The target is a winged helix-turn-helix domain-containing protein from Sulfolobaceae.

Target sequence: MFPSRKKRTEFDIEHDILSACKSGIRKTALMYKANLSYELAKKYISRLLRRGFISFDGTLYYTTESGLKRLEDLEEFQKKRSEFEAICEKLRSASRDMPEEDTTKKEGHRFFGRTMEKKGRHT

Starting minibinder: DEAEEEFEKLLRRLKKLAKRYSGNPRIASLLRQLIANMEEIRRITEGDEELFAYFWSEIKPDIEEIIRRLEQ

In silico complex, binder last:
């Protein structure tokens, strides 16, 4: 199920299921929308039902009120994790350039190109 | 809850490091931003030990690397 160079974590799968179930969805459509194999669907749908994050009315799966809170937390977490990584890259760059910053700029614009040392400044 | 204890220890080290770098406003500011971000994630993951442990496992190596670079 994870054939790409970047695998989904269990929290990514949980996020995708919770997002797909917001308005009610049939199992087969859920599997397509959240990119679930049969085995992943069996594992994670049962887990989310057990934890009360989704419910099943006999036909459709729905994200519950607690599931919506979980989804919001997962999305906010993903955002803050991305910000964390960006700050770390800026710190790595600043530590390498500690005695000298680019002295030709008039304004301290963020360094956004390649943030790595020798290859990032040109392309 | 060993992950939370480790988190608090590294957070304290980062705060001390930010004070040590007061002579370098760029680095001190970035360290304060990092600290604030970590505190926000702790707040978001409050009551969700699985998500916190996942976050911590992902970011702990980065924090340790940053500390090593700046303590050298």
């Amino acid at each position: 199920m994870f054939p790409s160079r970047k695998k989904r974590t269990e929290f990514d799968i949980e996020h995708d299921i919770l997002s797909a179930c917001k308005s009610g969805i049939r199992k087969t459509a859920l599997m397509y929308k959240a990119n679930l194999s049969y085995e992943l669907a069996k594992k994670y749908i049962s887990r989310l039902l057990r934890r009360g994050f989704i419910s099943f009315d006999g036909t459709l799966y729905y994200t519950t009120e607690s599931g919506l809170k979980r989804l919001e937390d997962l999305e906010e977490f993903q955002k803050k994790r991305s910000e964390f990584e960006a700050i770390c890259e800026k710190l790595r760059s600043a530590s390498r350039d500690m005695p000298e910053e680019d002295t030709t700029k008039k304004e301290g614009h963020r360094f956004f190109g390649r943030t790595m040392e020798k290859k990032g400044r040109h392309t | 809850d060993e992950a939370e204890e480790e988190f608090e220890k590294l957070l304290r080290r980062l705060k001390k490091l930010a004070k040590r770098y007061s002579g370098n406003p760029r680095i001190a500011s970035l360290l304060r931003q990092l600290i604030a971000n970590m505190e926000e994630i702790r707040r978001i993951t409050e009551g969700d030990e699985e998500l916190f442990a996942y976050f911590w496992s992902e970011i702990k190596p980065d924090i340790e690397e940053i500390i090593r670079r700046l303590e050298q």

All structures and binding outcomes here are computed predictions, not measurements.

## Step 1: Q33I/D48E

Q33I/D48E is predicted to be damaging, so the starting design remains the incumbent, the best so far. In binder helix 2, I33 packs against target I87, which glutamine only grazed. In the following loop, the longer E48 keeps the salt bridge to target R70. Neither looks harmful locally, but binder N37 loses its hydrogen bond to the backbone of target K80, a possible cost.

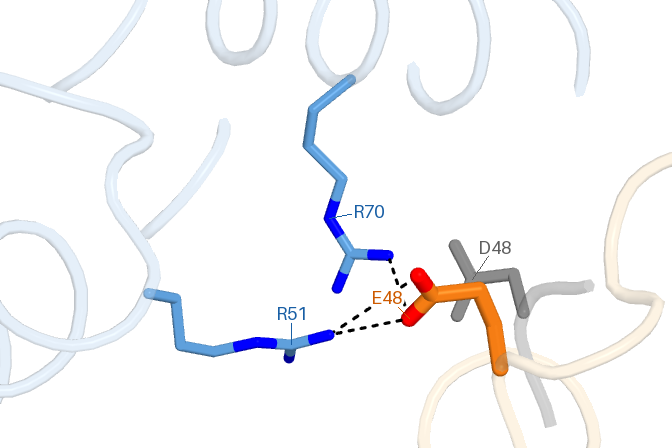
D48E near target R51 and R70, with the old side chain gray, the new one orange and target residues blue. These views use one predicted model apiece and draw its polar contacts as dashes; only those that persist from model to model count as bonds in the text.

## Step 2: I41T/D62S

I41T/D62S scores level with the incumbent and is not kept. In helix 2, the smaller T41 still touches target F77 but no longer K80. In helix 3, S62 stays against target F84 and trades a salt bridge with target R92 for a hydrogen bond. The swaps may each be neutral, or they may cancel.

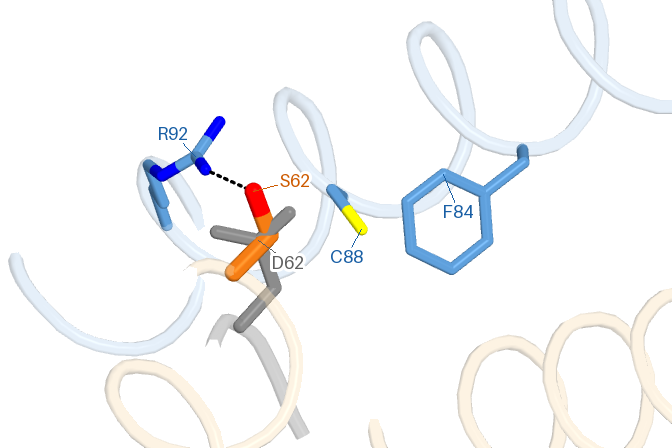
D62S with target F84, C88 and R92.

## Step 3: I66F

I66F is predicted to be tolerated, without gain, and the incumbent stays. Isoleucine in helix 3 meets target L91, while the larger ring also reaches C88 and R92. That extra packing may be offset nearby, where binder L34 leaves target L91 and binder E65 loses its salt bridge to target R92.

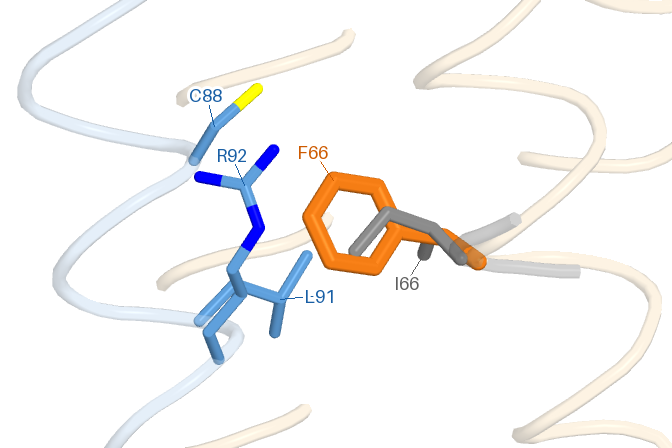
I66F beside target C88, L91 and R92.

## Step 4: L31Y/L51Q

L31Y/L51Q is expected to be a weaker binder and is dropped. Y31 in helix 2 meets target L91 just as leucine did. In helix 3, L51 lies against target F11, L74 and F77, but Q51 retains only F11. A polar amide plausibly suits this hydrophobic patch poorly, though the tyrosine may share the blame.

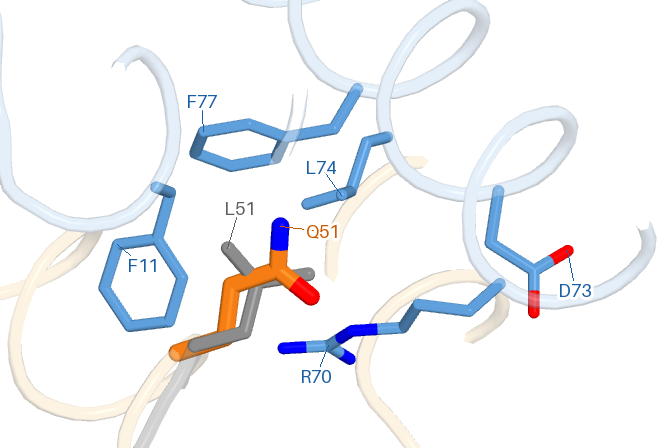
L51Q among target F11, R70, D73, L74 and F77.

## Step 5: E50L

E50L neither helps nor hurts the prediction and is set aside. Glutamate in helix 3 only brushes target F11 and R51, and leucine only brushes F11. At this fringe of the interface, a hydrophobic side chain seems to find little to bury.

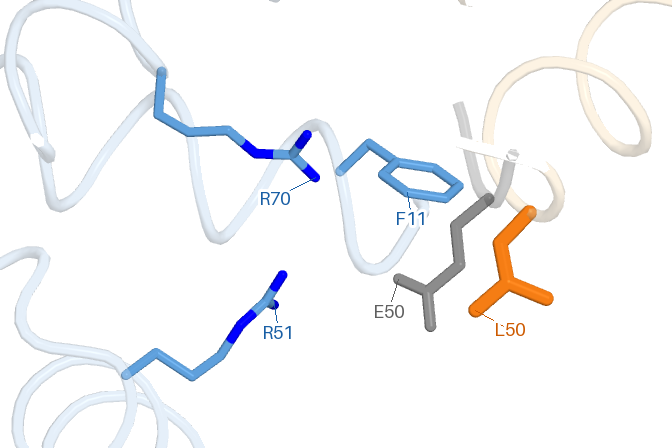
E50L near target F11, R51 and R70.

## Step 6: L51F/I59K

L51F/I59K is a better predicted binder and becomes the incumbent. F51 covers the same target residues as leucine, F11, L74 and F77, now with a broad ring that should suit aromatic neighbors. Further along helix 3, I59 touched only target F84. K59 keeps that contact, lies along target R81 and forms a salt bridge with target E85, illustrating how lysine offers both a hydrocarbon stem and a charged tip. Either swap could supply the gain.

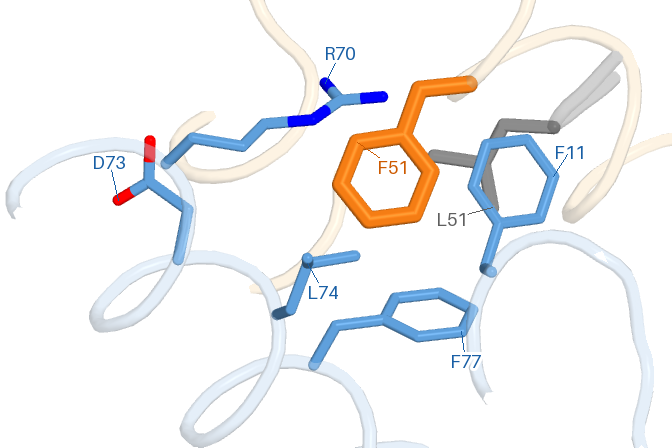
L51F among target F11, R70, D73, L74 and F77.

## Step 7: I41T

On its own, I41T is predicted to be advantageous, and it joins L51F/I59K in the incumbent. As before, threonine keeps target F77 and gives up K80. Binder T45, a turn away, now also packs on F77, so the smaller residue may let helix 2 settle against that ring. In step 2, D62S may have masked a benefit, or the benefit may depend on the swaps made since.

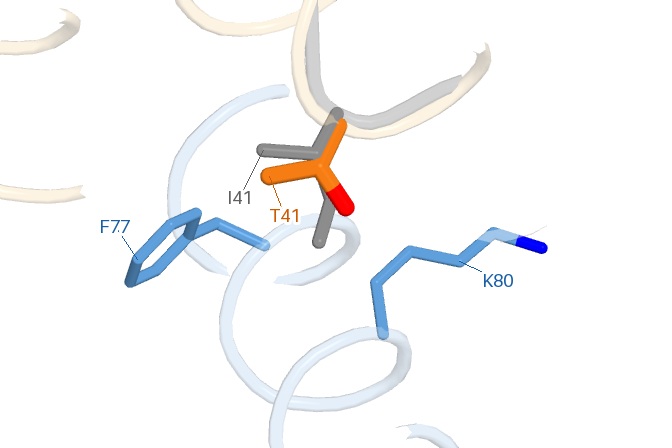
I41T with target F77 and K80, the old binder laid onto the new pose.

## Step 8: E50M/K59Q

With E50M/K59Q the design scores about the same, so the incumbent stands. M50, like glutamate, makes only glancing contact with target F11 and R47. Q59 holds on to target F84 but loses R81 and the salt bridge to E85. Unless methionine compensates, that bridge appears dispensable, hinting that F51 mattered more in step 6.

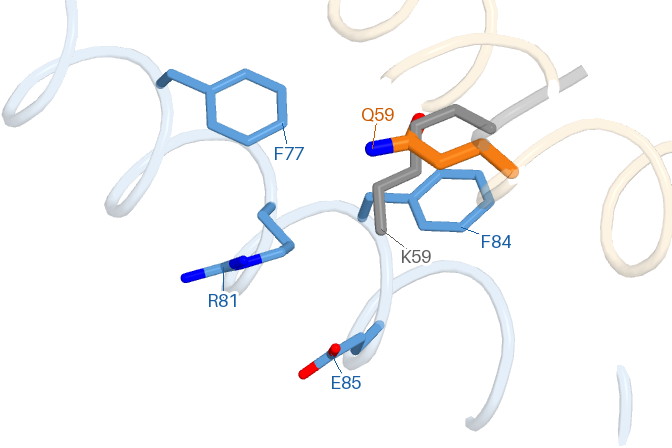
K59Q near target F77, R81, F84 and E85.

## Step 9: Q72R

Q72R is predicted to be neutral and is not adopted. Neither side chain at the binder's C-terminus makes lasting contact with the target, so the added charge has no steady partner.

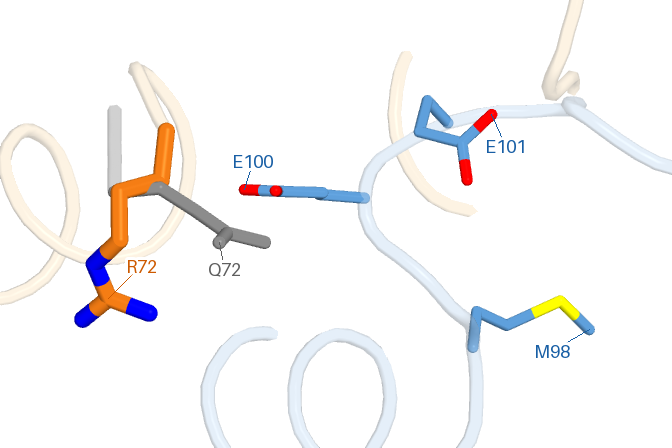
Q72R with target M98, E100 and E101.

## Step 10: Y21I/I44V

Y21I/I44V scores below the incumbent and is discarded. Y21 in helix 1 rests on target M98, a contact the shorter isoleucine loses. V44 in helix 2 keeps the packing I44 had with target D73, E76 and F77. The missing tyrosine contact is the more visible cost, but the binder also shifts on the target, which blurs the cause.

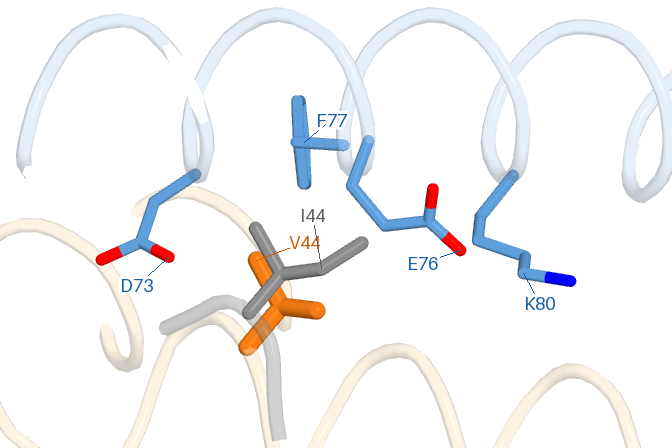
I44V beside target D73, E76, F77 and K80.

## Step 11: I44P/I66V

I44P/I66V is expected to be a much weaker binder, leaving the incumbent in place. P44 loses hold of target D73, E76 and F77, and binder T45 also leaves F77. Proline lacks a backbone NH for helical hydrogen bonding, so it may distort this part of helix 2. V66 keeps target L91 but no longer reaches C88, as I66 does in the incumbent. New salt bridges from binder E50 to target R51 and R70 do not rescue the design.

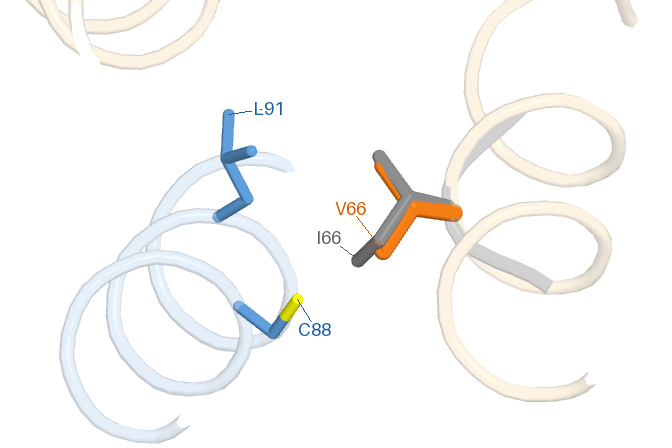
I66V with target C88 and L91, the old binder laid onto the new pose.

## Step 12: F51I/E65R

F51I/E65R is predicted to be severely damaging and is rejected. In the incumbent, F51 spans target F11, R70, L74 and F77, whereas the smaller I51 reaches only F11 and F77. In helix 3, E65 packs and forms a salt bridge with target R92, but R65 makes no stable contact, as might be expected of like charges. Lost packing and lost charge pairing could both contribute.

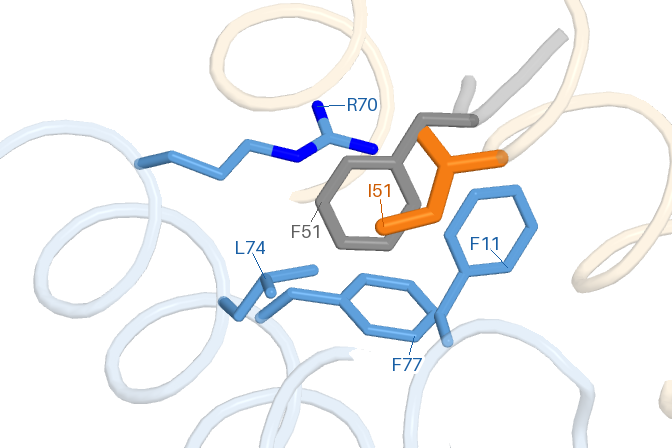
F51I among target F11, R70, L74 and F77.

## Step 13: L34W

L34W is a poorer predicted binder and is not carried forward. Leucine in helix 2 nestles against target F84, I87 and L91. Tryptophan keeps these, adds target C88 and hydrogen-bonds to the backbone of F84. Yet binder Q33 leaves target I87 and binder R69 stops packing on target R92, so the bulky ring may disturb the surrounding fit. More contacts at one position need not improve a design.

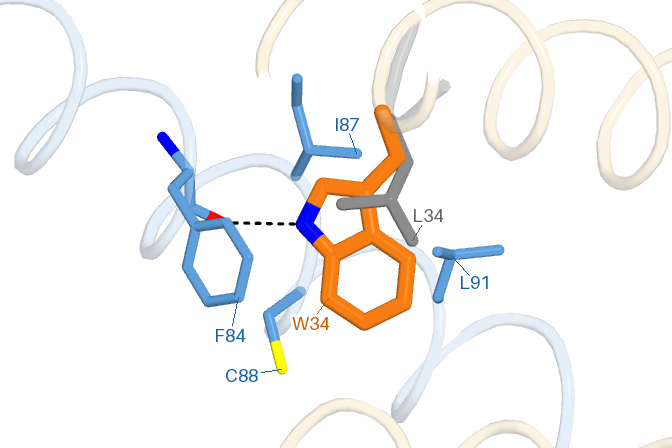
L34W against target F84, I87, C88 and L91.

## Step 14: F51Y/E65D

F51Y/E65D scores far below the incumbent, which is retained. Y51 still meets target F11, R70 and L74 but loses F77, as does binder I44. The added hydroxyl may fit poorly in this largely hydrophobic site. D65 preserves the salt bridge to target R92 but is apparently too short to pack against it. As in step 12, positions 51 and 65 change together, so their effects cannot be separated.

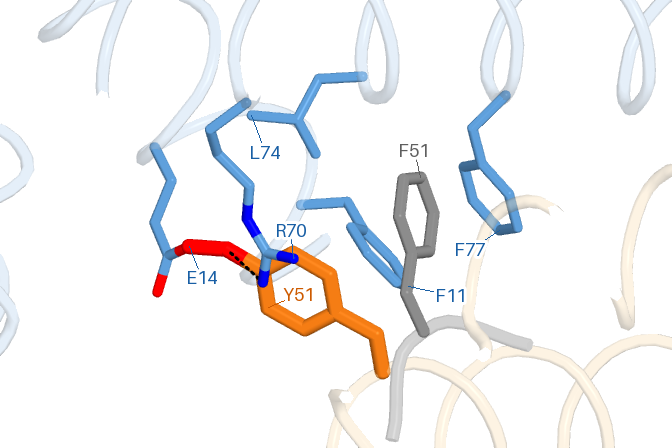
F51Y among target F11, E14, R70, L74 and F77.

## Step 15: I27V

I27V is predicted to be tolerated but no improvement, so isoleucine stays. I27 in helix 2 packs on target A94 and M98, while the shorter valine merely skims target L91 and A94. Close packing from this position seems to count for little.

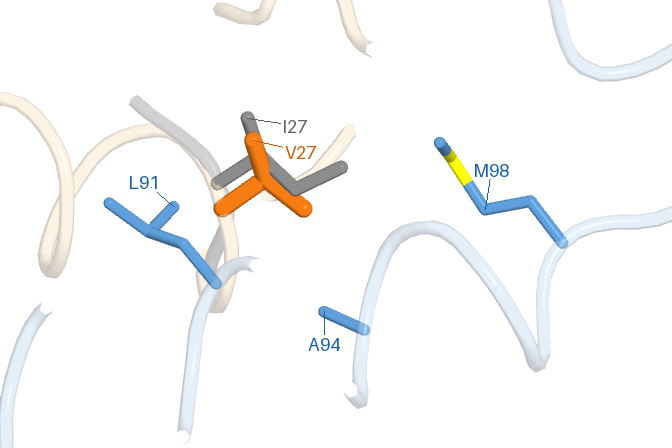
I27V near target L91, A94 and M98.

## Step 16: E50A

E50A is expected to be a weaker binder, and the incumbent holds. Glutamate lightly touches target F11 and R47, and alanine only F11. These faint contacts do not explain the decline. Since leucine was tolerated here, as was methionine alongside K59Q, side-chain length may matter more than charge.

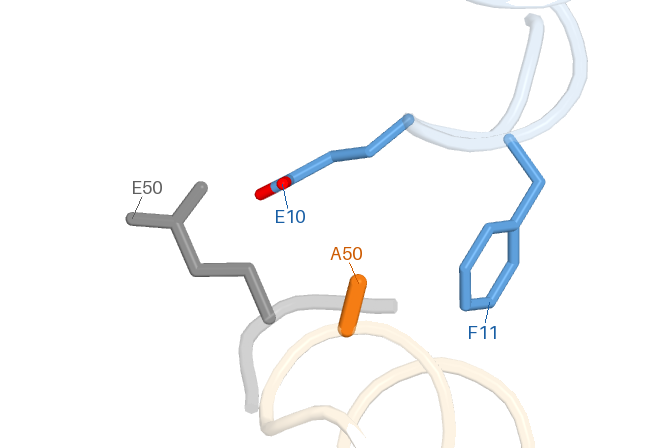
E50A near target E10 and F11, the old binder laid onto the new pose.

## What the target wants

The best design carries I41T/L51F/I59K and is a far better predicted binder than the start, with a confidently modelled interface.

Final sequence: DEAEEEFEKLLRRLKKLAKRYSGNPRIASLLRQLIANMEETRRITEGDEEFFAYFWSEKKPDIEEIIRRLEQ

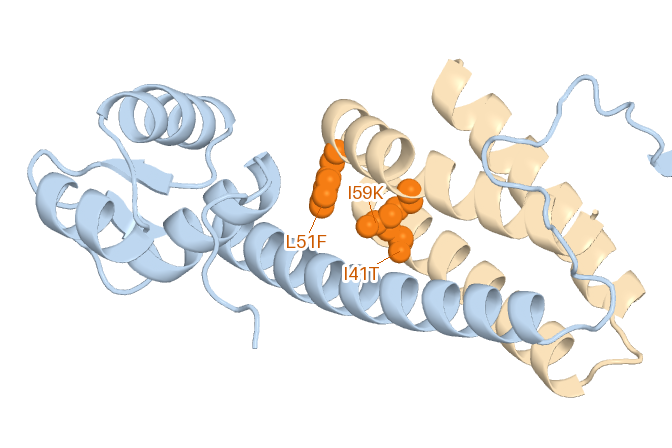
The final complex, with the target pale blue, the binder pale orange and side chains that differ from the start as orange spheres.

The predictions favor hydrophobic packing from binder helices 2 and 3 along the target stretch from L74 to M98. At one end, they favor phenylalanine at binder position 51, against target F11, L74 and F77, with threonine at 41 and isoleucine at 44 also meeting F77. In the middle, binder L34, I63 and I66 cover target F84, I87, C88 and L91, and leucine is preferred to tryptophan at 34. At the far end, binder Y21 rests on target M98.

The favored design also pairs charges: binder D48 with target R51 and R70, binder D62 and E65 with target R92, and binder K59 with target E85, though this last pair appears optional. Binder positions 27 and 72 accept the swaps tried, and 66 has room for a ring.

The predictions argue directly against tryptophan at binder position 34 and alanine at 50. Less certainly, because these swaps came in pairs, they disfavor proline at 44, isoleucine at 21, arginine or aspartate at 65, and glutamine, isoleucine or tyrosine at 51.